# Reshaping a minibinder for a Trinickia DUF971 protein

The binder covered a mixed surface on its target, a DUF971 domain-containing protein from Trinickia. That surface took in a strand near the target's amino terminus, a largely nonpolar patch around a loop bearing methionine and tyrosine, and a polar rim with serine and arginine.

Target sequence: METPQRIALNRTVRTLTVHWQDGRVDEFSDSTLRANCPCSACRRIRLQGGTIAIADEVAVFGIQPMGYGIQLVFSDGHSQGIYPWVYLDALAPRALVLQT

Starting minibinder, 85 residues: GEEVVPIKSFKLSPSMVRILRRAAELLKTAGEKEKKKFIEDNEKEFKEFMGDKNYDWLMNNDDMIFQYLENFVLSVSDELKKLAQ

This is the structural model for those sequences.
């Protein structure tokens, strides 16, 4: 389990940036994080083929480090998601396969 | 403005690995009271792992207990599988 070097929240542009120990930097929009909330209810909706209704202006209002990840509080009142470091790593935009 | 979130670097201790294995068994059969009691019985280890503030938050948010334990077990499962190769 790899802990990030640092995390930065930009409330103006509504992004969360993860700086990993190996120097990789991944930027997530708050709406992407909300759409991919790994809580039980949100996972159930996606598994059933549904989509989570996301307001265009959804923002992260709070972050709570939990040891193995972060708990996020969103502007829509949703606070049930804990995002493990391994989940953020898997969710990160893949590097382009530029060779192809 | 950009705000930096304080992150503590962790390694899983041997005691935390033991707790994780027991949590995995507990998730199969135990009720919500038993899951909360499990965390309370291992307060020292959980506080060392997540910090006193976060521990207190979790103990005051019963509806998060199951998700916390499940995510904890899942976070380590893939690592253990990689190490077993």
């Amino acid at each position: 389990m790899e802990t990030p070097q640092r995390i930065a929240l930009n409330r103006t542009v509504r992004t969360l940036t993860v700086h990993w120990q190996d120097g990789r930097v991944d930027e997530f929009s708050d709406s992407t994080l909300r759409a991919n909330c790994p809580c039980s209810a949100c996972r159930r909706i996606r598994l059933q083929g549904g989509t989570i209704a996301i307001a265009d202006e959804v923002a992260v209002f709070g972050i709570q480090p939990m040891g193995y990840g972060i708990q996020l509080v969103f502007s829509d009142g949703h606070s049930q998601g804990i995002y493990p470091w391994v989940y953020l790593d898997a969710l990160a935009p893949r590097a382009l396969v530029l060779q192809t | 403005g950009e705000e930096v979130v304080p992150i503590k670097s962790f390694k899983l201790s041997p005691s935390m690995v033991r707790i994780l294995r027991r949590a995995a068994e507990l998730l199969k059969t135990a009720g919500e009271k038993e899951k909360k009691k499990f965390i309370e019985d291992n307060e020292k280890e959980f506080k060392e792992f997540m910090g006193d503030k976060n521990y207190d938050w979790l103990m005051n948010n019963d509806d998060m207990i199951f998700q916390y334990l499940e995510n904890f077990v899942l976070s380590v499962s893939d690592e253990l599988k990689k190490l077993a190769q």

All structures and binding changes described here were predicted by computation, and none was observed in an experiment.

In the starting design, the binder's Glu3 and Val5 paired backbone to backbone with the target's Leu9 and Ile7. The binder's third, fourth and fifth helices gathered around the target loop from Met66 to Tyr68, and binder Glu70 formed a salt bridge with target Arg43. Both chains had a tyrosine at position 68. Every edit was made to the binder.

## Mutant 1: N71Q

With N71Q, in the fifth helix, the mutant was predicted to bind better than the starting design. Asparagine had rested against target Tyr68 and Pro84 and hydrogen-bonded to the backbone of target Ile82. Glutamine kept the packing but bonded to the backbone of target Pro38 instead. Elsewhere, binder Phe10 met target Tyr68, and binder Ser75 met target Pro84. The extra methylene may have let the amide reach a better-placed partner. This became the best design so far.

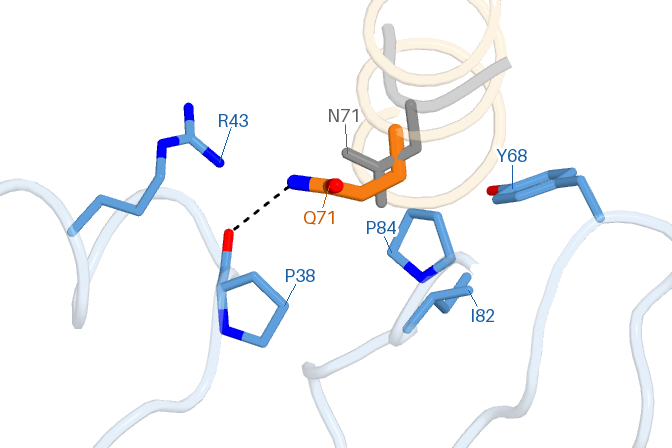
N71Q, with the old side chain in gray, the new one in orange, and target Pro38, Arg43, Tyr68, Ile82 and Pro84 in blue. These views use one predicted model apiece and draw its polar contacts as dashes; the discussion ignores those that don't recur across predictions.

## Mutant 2: S75K

The predicted effect of S75K, one helical turn further along, was negative. Serine had sat against target Pro84, whereas lysine only grazed target Val86. The long, charged side chain apparently gave up a close fit for little in return, and Ser75 stayed.

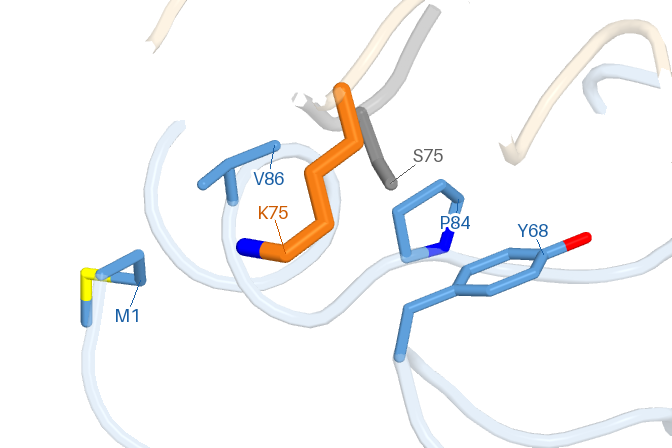
S75K beside target Met1, Tyr68, Pro84 and Val86.

## Mutant 3: Y68F

Y68F, also in the fifth helix, gave a mutant predicted to bind far worse. The binder's tyrosine had nestled among target Met66, Tyr68 and Ile82, with its backbone hydrogen-bonded to target Tyr68. With phenylalanine, the complex could not be modelled reliably. Only the hydroxyl had been removed, which suggested that it mattered, although these contacts did not show why. The edit was dropped.

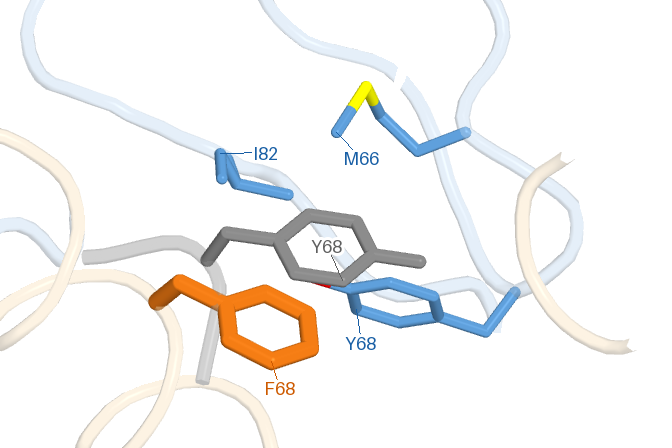
The binder's Y68F edit among target Met66, Tyr68 and Ile82.

## Mutant 4: E2L

E2L, in the binder's opening loop, left predicted binding about the same. Glutamate had formed a salt bridge with target Arg6 and touched target Ala8 and Asn10; leucine retained only the Asn10 contact. New backbone hydrogen bonds, from binder Gly1 to target Arg11 and from binder Ile7 to target Gln5, may have offset the loss. Glu2 was retained.

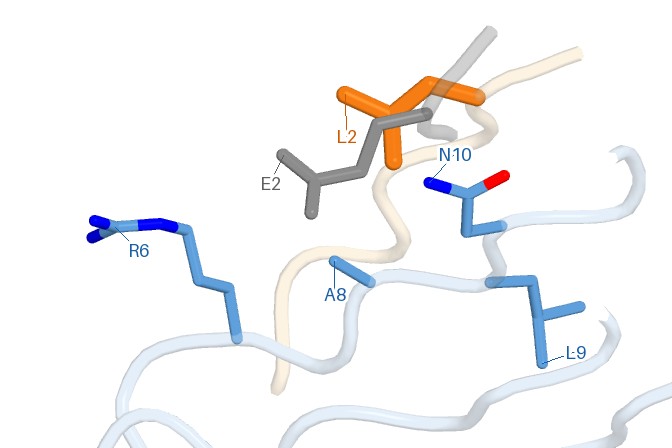
E2L alongside target Arg6, Ala8, Leu9 and Asn10.

## Mutant 5: Y68E

Y68E had a strongly negative predicted effect. No dependable arrangement of the complex emerged, so the glutamate's contacts were unknown. A carboxylate was probably ill suited to replace an aromatic ring between target Met66, Tyr68 and Ile82, since burying an unpaired charge is costly. The tyrosine remained.

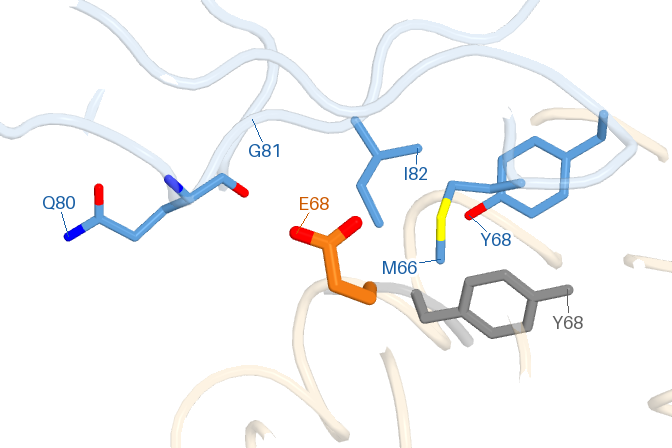
Y68E overlaid on the earlier design's pose, with target Met66, Tyr68, Gln80, Gly81 and Ile82.

## Mutant 6: Y68M

The Y68M mutant was predicted to bind far worse and was set aside. Its placement on the target was again uncertain. Methionine is nonpolar but has neither a ring nor a hydroxyl. Together with the phenylalanine result, this suggested that hydrophobicity alone could not satisfy the site.

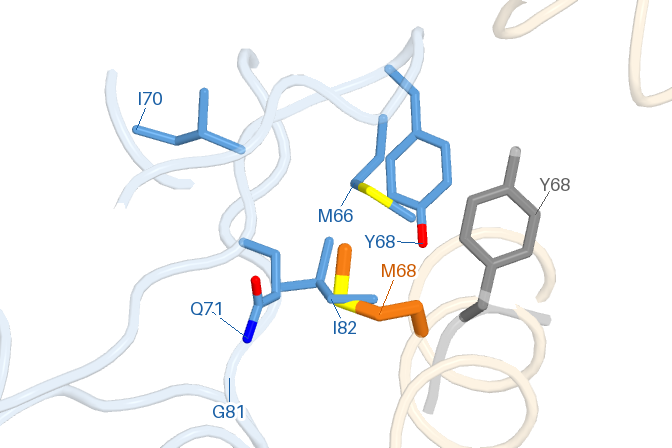
Y68M superimposed on the earlier design's pose, near target Met66, Tyr68, Gln71 and Ile82.

## Mutant 7: S75D

For S75D, the predicted effect was large and negative. The complex could not be positioned with confidence, leaving no new contacts to compare with serine's. A charged group may have been hard to accommodate against the nonpolar ring of target Pro84. The best design so far kept its serine.

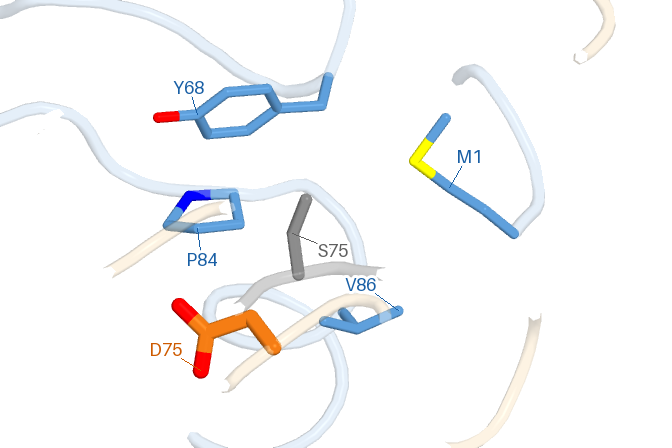
S75D with target Met1, Tyr68, Pro84 and Val86.

## Mutant 8: Q67M

Q67M, in the fifth helix, made predicted binding worse. In the best design so far, glutamine touched target Cys39 and hydrogen-bonded to both the backbone and side chain of target Ser40. Methionine lay against target Cys39 and Gly81 without those bonds, which probably explained the decline. The edit was not kept.

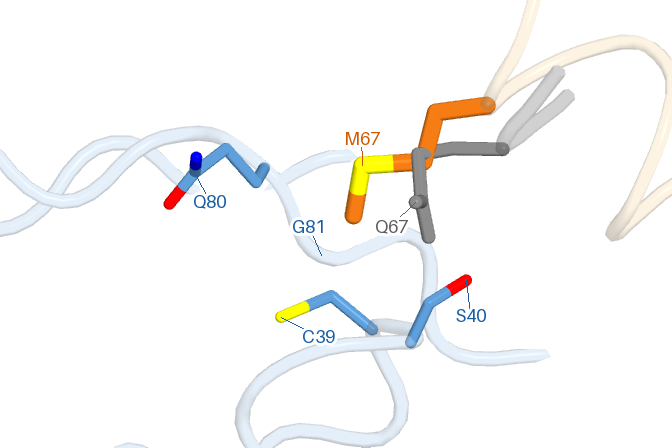
Q67M next to target Cys39, Ser40, Gln80 and Gly81.

## Mutant 9: S75N

The mutant carrying S75N was predicted to bind much worse. Asparagine still touched target Pro84 and also reached target Tyr68, but binder Phe10 lost contact with target Met1 and Tyr68. Lysine, aspartate and asparagine are all larger than serine, so space may have been limited, though size did not explain why lysine cost the least. Ser75 was left in place.

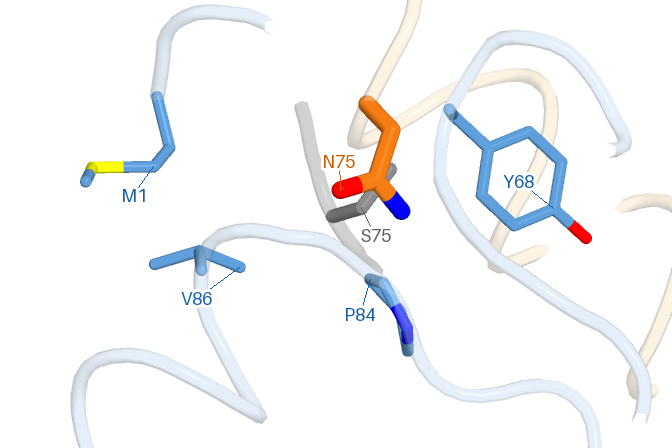
S75N near target Met1, Tyr68, Pro84 and Val86.

## Mutant 10: Q71R

Q71R had a negative predicted effect. Arginine preserved the hydrogen bond to the backbone of target Pro38 and the packing against target Tyr68 and Pro84, but it brought a positive charge close to target Arg43. Repulsion was a plausible cause, and binder Phe10 also lost touch with target Gly67 and Tyr68. Gln71 stayed.

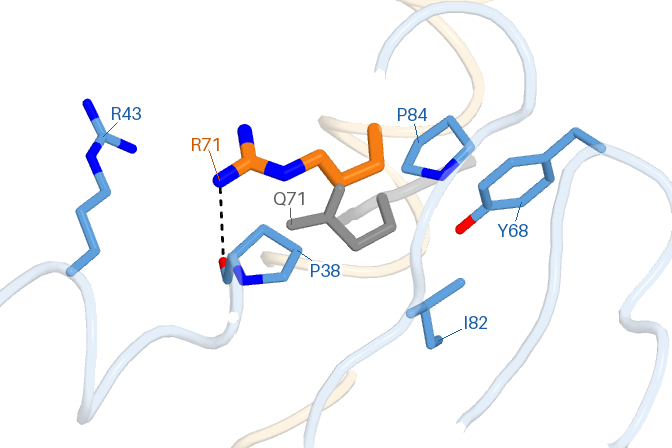
Q71R among target Pro38, Arg43, Tyr68, Ile82 and Pro84.

## Mutant 11: F10M

The predicted effect of F10M, in the loop after the binder's strand, was roughly neutral. Phenylalanine had leaned on target Met1, Gly67 and Tyr68, while methionine merely brushed target Met1, Thr3 and Gly67. Binder Ile7 gained a backbone hydrogen bond with target Gln5 and some nearby packing. Either these compensated or the ring had contributed little. The edit was not carried forward.

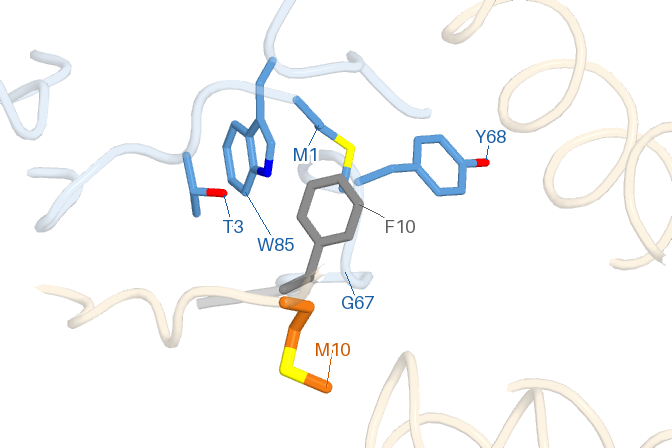
F10M with target Met1, Thr3, Gly67, Tyr68 and Trp85.

## Mutant 12: F72M

With F72M, in the fifth helix, the design was predicted to bind worse. Both side chains contacted target Tyr68, but a flat, rigid ring may have supported it better than a flexible chain. Binder Phe10 also lost its contact with that tyrosine. Phe72 was kept.

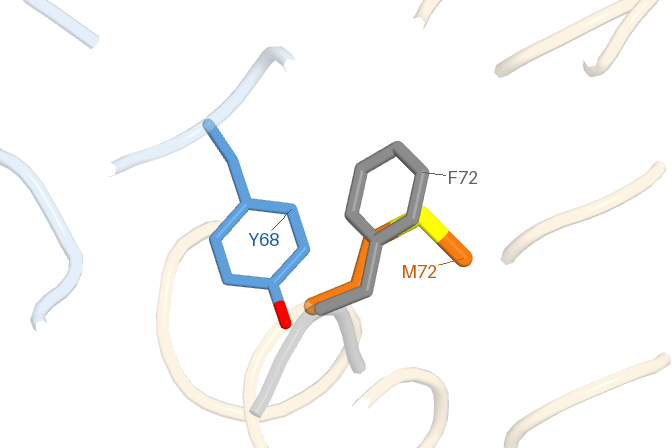
F72M beside target Tyr68.

## Mutant 13: Q67E

Q67E had a positive predicted effect. Glutamate kept glutamine's contact with target Cys39 and its hydrogen bonds to the backbone and side chain of target Ser40, while adding packing against that serine. A carboxylate is a strong acceptor for backbone amides and hydroxyls, which could explain why it helped where methionine had hurt. This mutant, carrying N71Q and Q67E, became the best design so far.

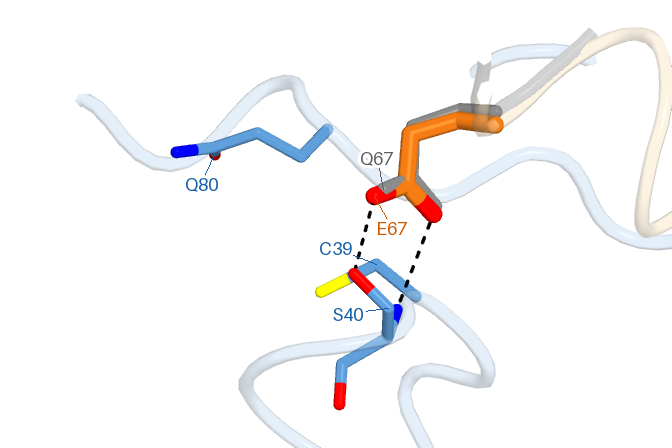
Q67E next to target Cys39, Ser40 and Gln80.

## Mutant 14: E3N

Predicted binding was essentially unchanged by E3N, in the binder's strand. Asparagine maintained the backbone pairing with target Leu9 but lost the salt bridge to target Arg11, and binder Glu2 lost its bridge to target Arg6. Binder Ile7 meanwhile gained a backbone bond with target Gln5. This stretch seemed to depend more on backbone pairing than on charge. Glu3 remained.

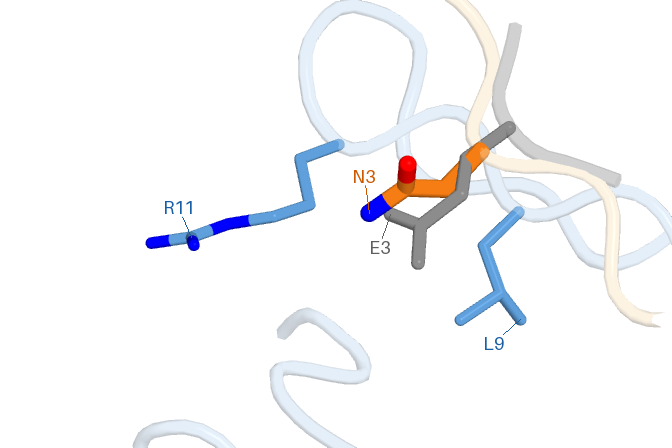
E3N alongside target Leu9 and Arg11.

## Mutant 15: G1I

G1I, at the binder's amino terminus, produced a mutant predicted to bind worse. Glycine had only skimmed target Leu9, Asn10 and Arg11, and isoleucine added just a glancing contact with target Thr12. Binder Glu2 lost its salt bridge, and binder Val5 its packing against target Ile7. Both losses had also accompanied the neutral E3N, so the contacts gave no clear explanation. The edit was discarded.

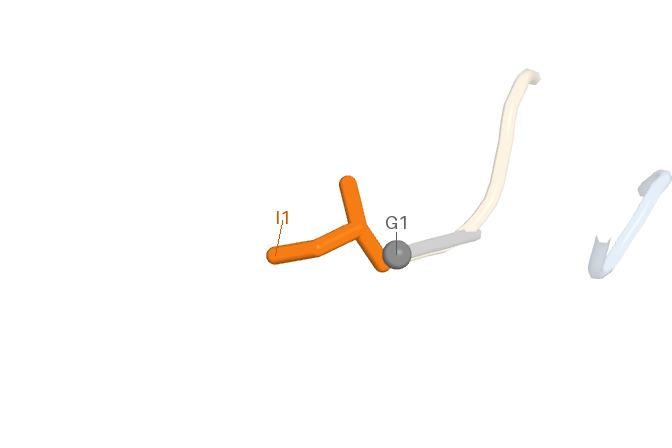
G1I, with no target residue near enough to be drawn.

## Mutant 16: F49L

F49L, in the third helix, gave a mutant predicted to bind better. Phenylalanine had touched target Gly67 and Tyr68, whereas leucine touched only Gly67. The contacts alone did not account for the gain, though a smaller side chain may have eased crowding around the target loop. The edit was kept.

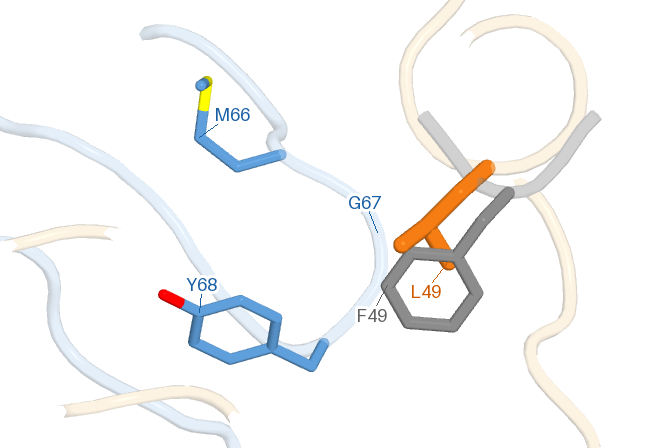
F49L near target Met66, Gly67 and Tyr68.

## What this target wants from a binder

The best design overall combined N71Q, Q67E and F49L. It was predicted to bind far better than the starting design, and its interface was modelled with confidence.

Final sequence: GEEVVPIKSFKLSPSMVRILRRAAELLKTAGEKEKKKFIEDNEKEFKELMGDKNYDWLMNNDDMIFEYLEQFVLSVSDELKKLAQ

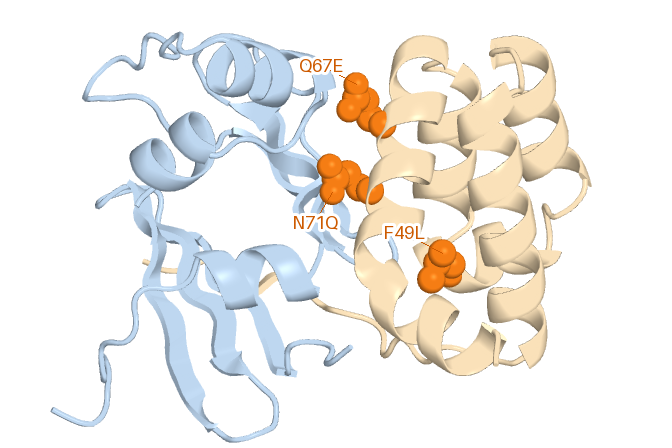
The whole final complex, with the target in pale blue, the binder in pale orange, and the side chains changed by F49L, Q67E and N71Q as orange spheres.

The predictions favored an aromatic core against the target loop from Met66 to Tyr68. Binder Tyr68 tolerated none of the replacements tried, and in the final model its side chain hydrogen-bonded to the backbone of target Met66, a possible role for the hydroxyl. Nearby on the binder, phenylalanine was preferred to methionine at position 72, and leucine to phenylalanine at 49.

Around that core, they favored well-matched polar side chains on the binder: glutamate at 67 to accept hydrogen bonds from target Ser40, neutral glutamine at 71 to reach the backbone of target Pro38, and small serine at 75 against target Pro84. The binder's strand kept its backbone pairing with the target, while positions 2, 3 and 10 each tolerated the one edit tried.

The predictions argued against replacing binder Tyr68, enlarging Ser75, putting a nonpolar side chain at 67, adding bulk at Gly1, or placing a positive charge at 71, close to target Arg43.